Mutations in a minibinder against a bacterial DUF2283 domain-containing protein

Target sequence: MEIVYSVLQGIKNLLKFPRTQMWLDYDTEADVLYLHFEKEPHTTHSDMRDDGIILDYNEDRLVGITTLEASQR

Starting design: MTEKQKRVKAELEEALRTAKSFQDFENKVFLIFPLVILEEINANPGFKPQNSPEAKKVKGEFFSLVEEVVKEAQ

Folding the sequences together gives this model.
């Protein structure tokens, strides 16, 4: 219940964010999907998942996703 | 509502149920979205994921589901 209330407070920003700040590119040759949420994202660390998804963070905020072998998902 | 939309909605509902904070929820939402785009790419060889009307429609439908899921949980 507390989390839902917190989400309701932030939802307006979330809806604006997808409209203006998402860059999506699919490299057909490499079969890689690139997604980032800022024009010039600043990455403080990255996690590689076992399933070939790379997560880029600025502190605790997800700022980019790279999906390897994208067509096989 | 299509079978794909039902599945995506269920994933968003799970994301809301398990989220530890708004930032955690937002991260989960943005993890789900590229998978939706990948399904469109794989199903439609001519689909252009960047700056196309089709991509904007998929994006709009996805975030409408996000809003719906949050509103239903009130």
């Amino acid at each position: 219940m507390e989390i839902v209330y917190s989400v309701l407070q932030g939802i307006k920003n979330l809806l604006k964010f997808p409209r203006t700040q998402m860059w999506l590119d699919y490299d057909t040759e490499a079969d890689v999907l690139y997604l980032h949420f800022e024009k010039e994202p600043h990455t403080t660390h990255s996690d590689m998942r076992d399933d070939g998804i790379i997560l880029d963070y600025n502190e605790d905020r997800l700022v980019g996703i790279t999906t390897l072998e994208a067509s096989q998902r | 509502m299509t079978e794909k939309q039902k599945r995506v909605k269920a994933e968003l509902e799970e994301a809301l149920r398990t989220a530890k904070s708004f930032q955690d929820f937002e991260n989960k939402v943005f993890l789900i979205f590229p998978l939706v785009i990948l399904e469109e790419i794989n199903a439609n060889p001519g689909f252009k994921p960047q700056n196309s009307p089709e991509a904007k429609k998929v994006k709009g439908e996805f975030f409408s589901l996000v809003e719906e899921v949050v509103k239903e949980a009130q």

The starting design, a 74-residue helical minibinder, lay with its second helix across a largely hydrophobic surface of a bacterial DUF2283 domain-containing protein. That helix reached from target Val7 and Leu14, over strand residues such as Leu24, Leu35 and Ile65, to Ala70 and Arg73. Binder Asn27 and Asn42 formed hydrogen bonds to the target backbone, while the first and third helices leaned on the target's N-terminal helix.

All structures and binding effects described here were computed, not measured. Each mutant of the binder was compared with the working design, the best one up to that point.

(1) The mutations p.Phe30Glu and p.Leu31Phe were made together. Phe30 had rested against target Leu14, Met22 and Phe37, while Leu31 only grazed Arg49, Leu55, Leu62 and Ile65. With both in place, the binder was predicted to underperform the working design by a wide margin. No reliable bound structure emerged. Burying a carboxylate among nonpolar groups was a likely cost, though the larger ring at 31 may also have interfered.

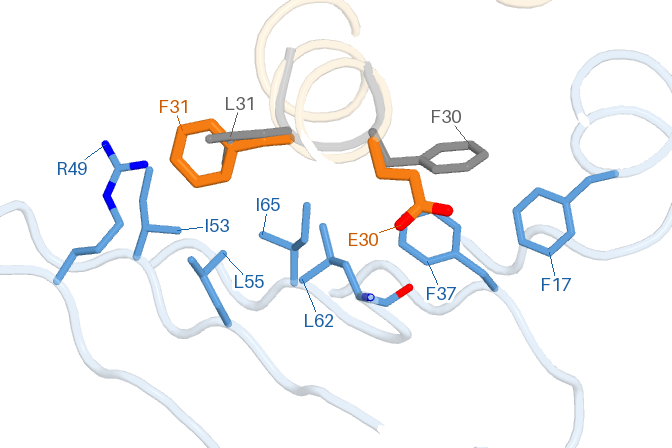
Close-up of p.Phe30Glu and p.Leu31Phe, overlaid on the earlier design's pose near target Phe37, Leu55, Leu62 and Ile65, with old side chains gray, new ones orange and target residues blue. Dashes in these pictures mark polar contacts in a single prediction; the text counts only contacts that most of the models share.

(2) This mutant combined p.Phe25Asp and p.Ile37Val, at residues that had touched target Val7 and Leu24, respectively. In short, the prediction was worse binding. The complex could not be modelled with confidence. Both mutations removed nonpolar surface, and one added charge beside a valine, so either could have been responsible.

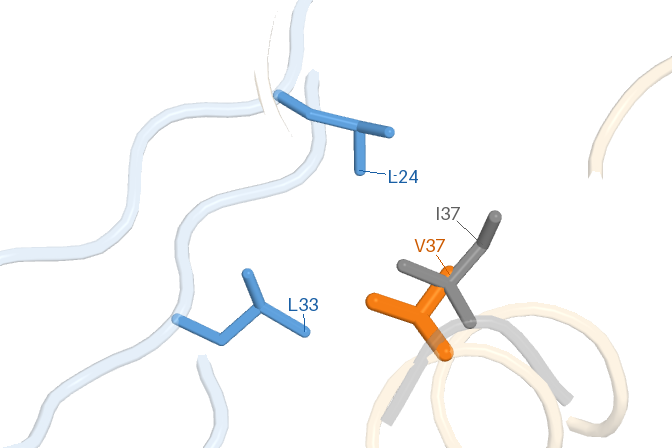
Close-up of p.Ile37Val with target Leu24 and Leu33.

(3) The mutation p.Ala73Ser altered a third-helix residue lying against target Val4. It was predicted to leave the binder about as potent at binding as the working design. Serine only brushed Val4, suggesting that this peripheral contact contributed little. Alanine was kept.

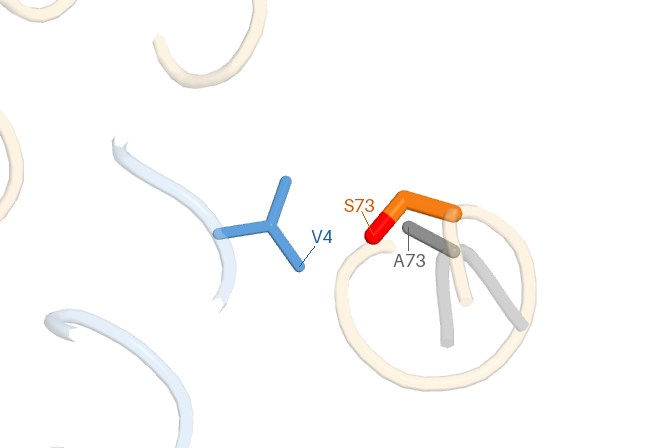
Close-up of p.Ala73Ser with target Val4.

(4) Next, p.Phe33Leu replaced a ring that had contacted target Met22. In the model, the binder appeared no better or worse at binding, and the mutation was not adopted. Leucine still met Met22, although binder Phe30 lost its contact with that residue. An aliphatic side chain evidently could serve here.

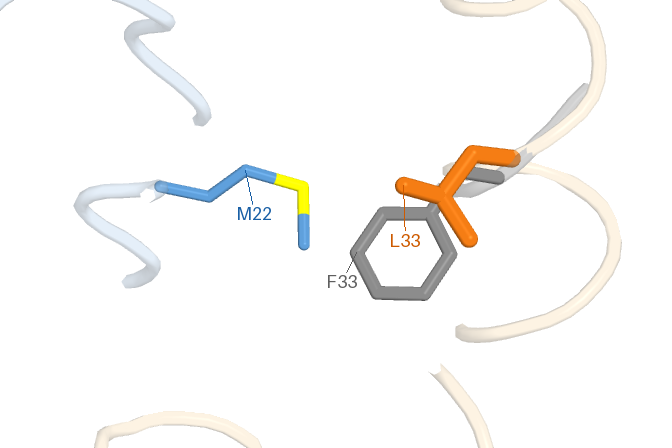
Close-up of p.Phe33Leu with target Met22.

(5) In p.Phe25Lys with p.Asn42Glu, the first residue had touched target Val7, and the second had hydrogen-bonded to the backbone of target Ser71. Predicted affinity decreased relative to the working design, and the binder's placement became uncertain. Lysine is a poor partner for valine, and glutamate lacks the amide donor of asparagine. Either may have mattered.

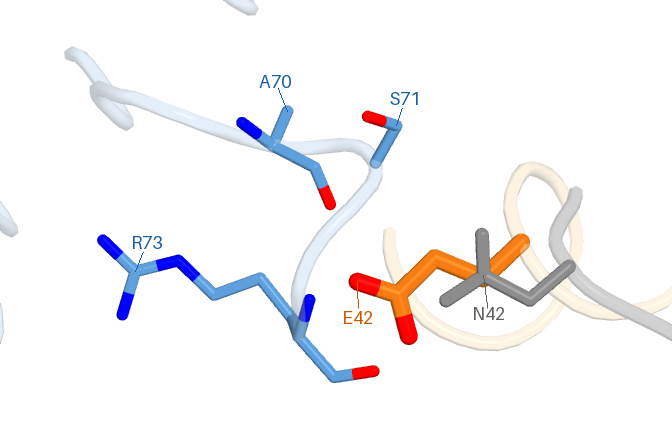
Close-up of p.Asn42Glu with target Ala70, Ser71 and Arg73.

(6) The pair p.Phe30Leu and p.Phe33Ile changed neighboring rings that shared target Met22, with Phe30 also touching Leu14 and Phe37. Binding was predicted to improve, and this mutant became the working design. Leu30 retained only target Phe37, Ile33 reached both Met22 and Leu35, and binder Lys59 settled against Met22. Smaller hydrophobic groups may have fitted this patch more closely, but the comparison did not separate their contributions.

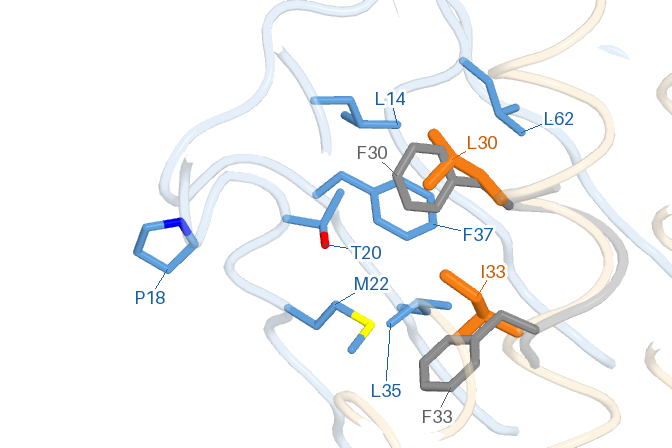
Close-up of p.Phe30Leu and p.Phe33Ile with target Leu14, Met22, Leu35 and Phe37.

(7) The mutations p.Phe22Leu and p.Leu38Tyr affected separate sites. Phe22 had lain on target Val7 and Gly10, and Leu38 on Leu33, Ala70 and Arg73. With both in place, the binder matched the working design in the prediction, and neither was retained. Leu22 preserved its partners, while Tyr38 added packing and a hydrogen bond with target Thr67. The new bond may simply have repaid the cost of taking the hydroxyl out of water.

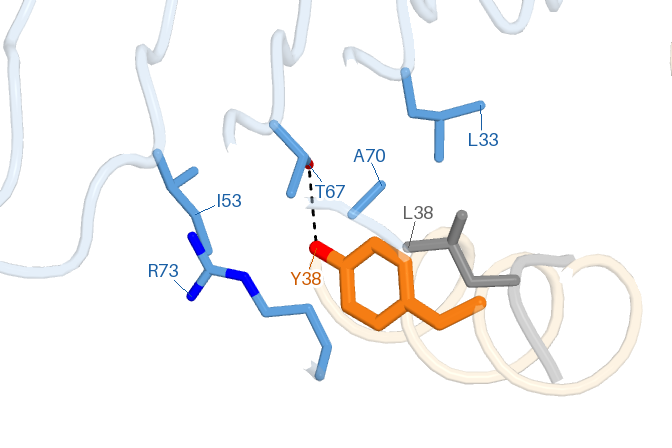
Close-up of p.Leu38Tyr with target Leu33, Thr67, Ala70 and Arg73.

(8) The mutation p.Val66Lys replaced a third-helix residue that scarcely reached target Ile11. The computed verdict was likely worse binding. Lysine skimmed target Leu14 and Leu15. Elsewhere, binder Gln50 lost its hydrogen bonds to the backbone of target Met22 and Leu24, and binder Gln74 left target Leu8. A long, charged side chain beside this nonpolar surface may have shifted the binder's seating.

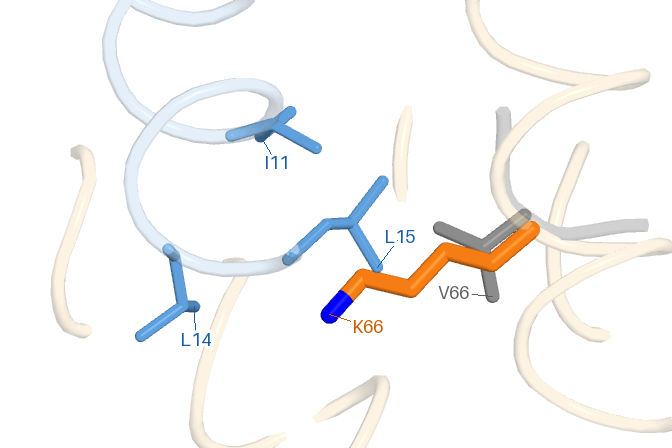
Close-up of p.Val66Lys with target Ile11, Leu14 and Leu15.

(9) This mutant carried p.Pro34Phe and p.Ala55Leu. Pro34 had sat on target Leu35 and Ile65, whereas Ala55 had no consistent partner. Together, the mutations were predicted to make the binder more potent at binding, and both were carried forward. Phe34 added target Leu33 and Thr67 to the old contacts, and binder Leu55 still lacked a steady partner. Binder Ile41 gained target Leu33, and binder Asn42 bonded to the backbone of target Ala70. Fuller coverage of the strands and removal of a proline from the helix were plausible causes, though neither mutation was tested alone.

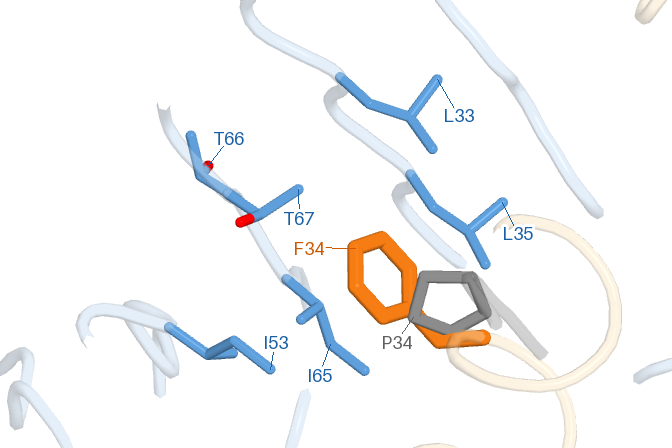
Close-up of p.Pro34Phe with target Leu33, Leu35, Ile65 and Thr67.

(10) In p.Ile33Val with p.Phe63Asn, the original residues had contacted target Met22 and target Leu15 and Pro18, respectively. In the model, the pair appeared to leave the binder worse at binding. Val33 kept Met22, but Asn63 made only glancing contact with target Leu14, Leu15 and Phe17. Binder Lys59 and Val70 lost packing, while binder Phe22, Phe25 and Glu26 found new contacts around target Phe17 and Pro18. Exchanging a hydrophobic ring for a small amide probably hurt, although the shorter valine may have contributed.

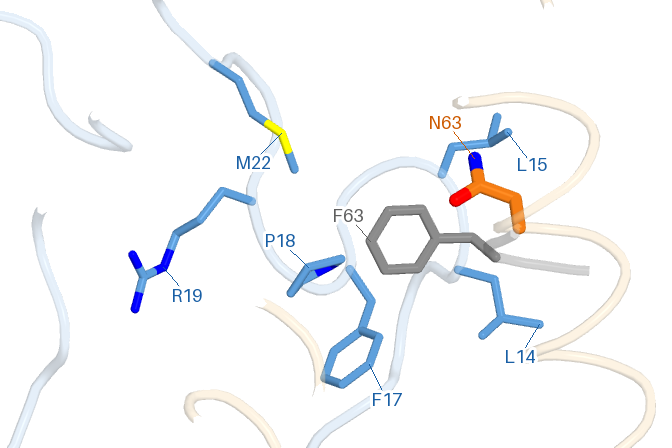
Close-up of p.Phe63Asn with target Leu14, Leu15, Phe17 and Pro18.

(11) The mutations p.Leu16Tyr and p.Val70Ala both faced the target's N-terminal helix, where Leu16 had touched Val4, and Val70 had touched Val7 and Leu8. Computed affinity was roughly maintained, so the working design stood. Tyr16 met target Val7 and Ala70 of the binder met target Ile11. This edge seemed able to accommodate different sizes, unless opposing effects cancelled.

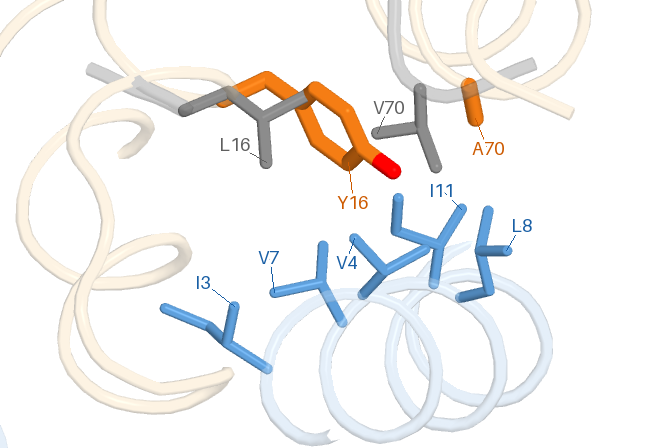
Close-up of p.Leu16Tyr and p.Val70Ala with target Val4, Val7, Leu8 and Ile11.

(12) The mutation p.Lys59Gln replaced a residue that lay along target Met22 and hydrogen-bonded to the backbone of Pro18 and Arg19. Binding was predicted to be essentially untouched, and lysine was kept. Glutamine preserved the Met22 contact and the bond to Pro18. A long side chain with a donor at its tip apparently sufficed, even without charge.

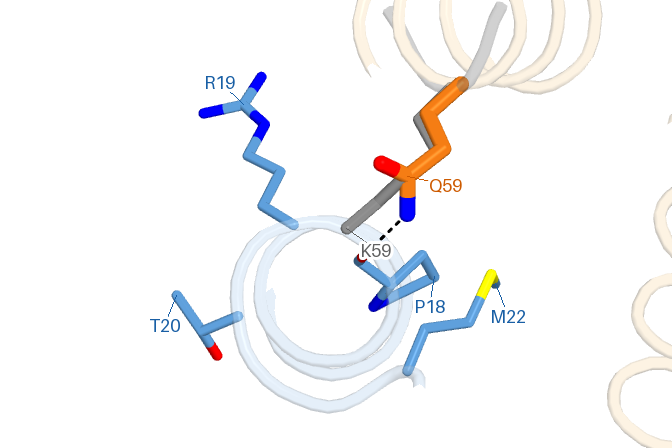
Close-up of p.Lys59Gln with target Pro18, Arg19 and Met22.

(13) The reversion p.Leu30Phe restored the original ring where leucine had touched target Phe37. With it in place, the modelled binder matched the working design, which retained leucine. The ring regained target Leu14, binder Glu26 formed a salt bridge with target Arg19, and binder Val70 reached target Ile11. Since either residue served at 30, the gain in mutant 6 may have owed more to Ile33, although the background had since changed.

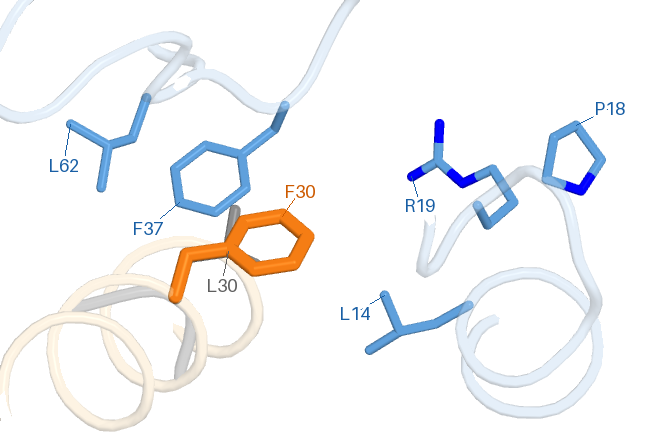
Close-up of p.Leu30Phe with target Leu14, Arg19 and Phe37.

(14) The mutation p.Ile41Phe enlarged a residue that had rested on target Leu33. The prediction came down to likely better binding, and this mutant became the working design. Phe41 lay against target Tyr26. Binder Glu26 gained a salt bridge with target Arg19, and binder Leu38 reached target Thr67, while binder Phe34 lost target Leu33. Contact between the aromatic rings was the likeliest benefit, since the same salt bridge had brought no evident gain in mutant 13.

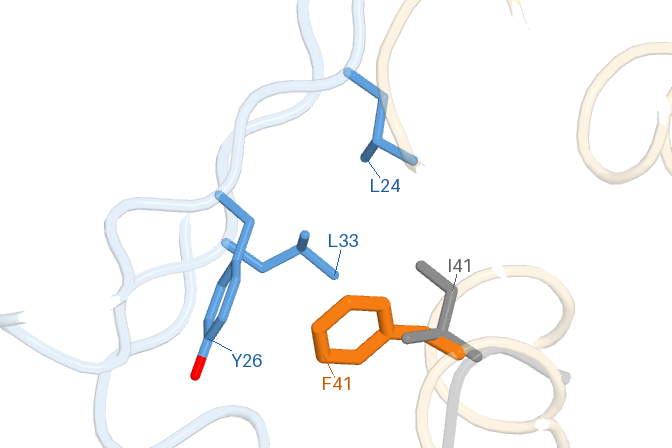
Close-up of p.Ile41Phe with target Leu24, Tyr26 and Leu33.

(15) The adjacent mutations p.Phe41Arg and p.Asn42Asp replaced the ring on target Tyr26 and the amide bonded to the backbone of target Ala70 and Arg73. They were predicted to render the binder far less potent at binding. Arg41 bonded to the Ala70 backbone instead of packing on Tyr26, and Asp42 hardly reached Arg73. Binder Ile37 lost target Leu24, and binder Leu38 lost target Ala70 and Arg73. Losing both the ring and the amide probably loosened this end of the helix.

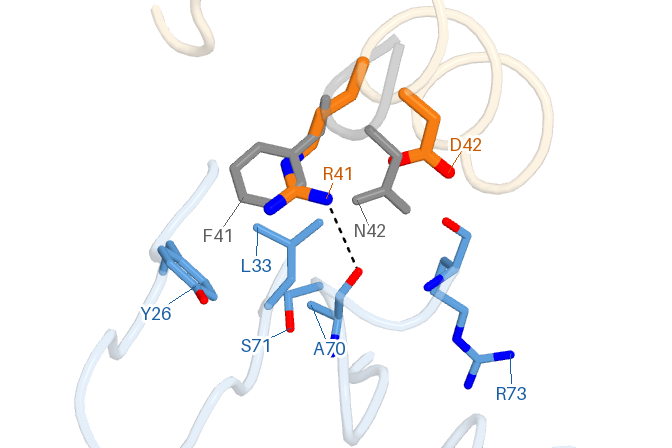
Close-up of p.Phe41Arg and p.Asn42Asp with target Tyr26, Ala70, Ser71 and Arg73.

(16) This mutant combined p.Phe22Leu and p.Leu55Arg. By then, Phe22 touched target Val7, Ile11 and Pro18, and binder Leu55 had come to rest on target Leu24. In the model, the pair left the binder much worse at binding. Leu22 kept only Val7, and Arg55 traded Leu24 for a hydrogen bond to the target's Met22 backbone. Binder Phe63 and Val70 also lost contacts. Because Leu22 had been tolerated in mutant 7, arginine was the stronger suspect, though Phe22 now had more to lose.

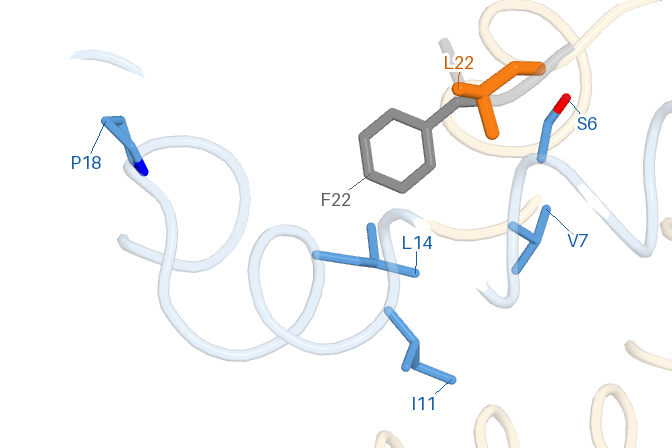
Close-up of p.Phe22Leu with target Val7, Ile11 and Pro18.

(17) The mutation p.Asn27Trp replaced an amide that touched target Leu62 and hydrogen-bonded to the backbone of Asp60 and Leu62. Predicted affinity decreased against the working design. Tryptophan spread over target Tyr57, Asp60, Arg61 and Leu62 but made neither bond. Binder Gln23 lost target Asp60 and Arg61, and binder Leu55 lost target Leu24. Broader contact apparently could not replace well-placed hydrogen bonds.

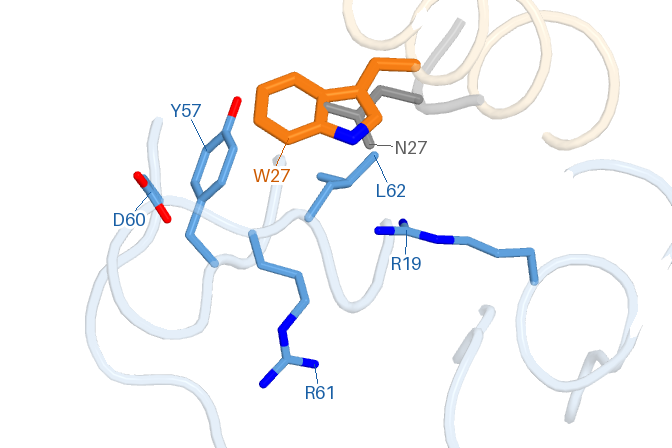
Close-up of p.Asn27Trp with target Tyr57, Asp60, Arg61 and Leu62.

The best design overall was mutant 14, carrying p.Phe30Leu, p.Phe33Ile, p.Pro34Phe, p.Ile41Phe and p.Ala55Leu. It was predicted to bind far better than the starting design, with a confidently modelled interface.

Final design: MTEKQKRVKAELEEALRTAKSFQDFENKVLLIIFLVILEEFNANPGFKPQNSPELKKVKGEFFSLVEEVVKEAQ

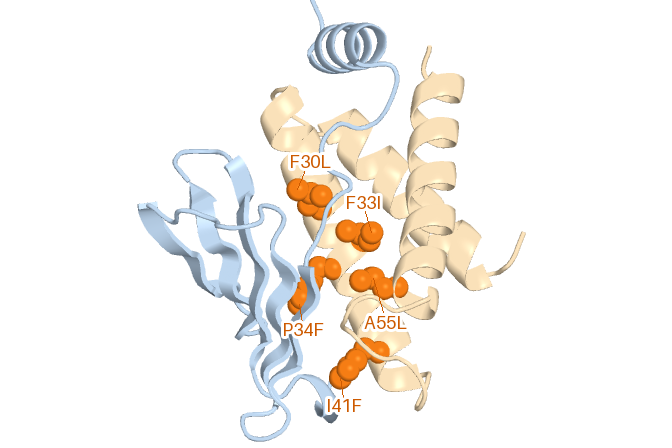
The whole final complex, with the target pale blue, the binder pale orange and side chains that differ from the start as orange spheres.

The predictions favored a binder whose second helix presented a continuous hydrophobic face. Position 30 accepted leucine or phenylalanine against target Phe37, and isoleucine suited position 33 against Met22. Phenylalanine at 34 covered target Leu35, Ile53, Ile65 and Thr67, with binder Ile37 and Leu38 continuing the face. The best-isolated gain came from phenylalanine at 41 against target Tyr26. Binder Phe22, Phe25, Leu55 and Phe63 supplied nonpolar support, although the evidence for these came from paired mutations.

The predictions also favored asparagine at 27 and, less certainly, at 42, each bonding to the target backbone. Position 59 accepted lysine or glutamine, and positions 16, 70 and 73 tolerated the changes tried. The features to avoid were charge at binder positions 25, 30, 41, 42, 55 and 66, a small polar residue at 63, and bulk in place of hydrogen bonding at 27. Of these, only the mutations at 27 and 66 were tested alone.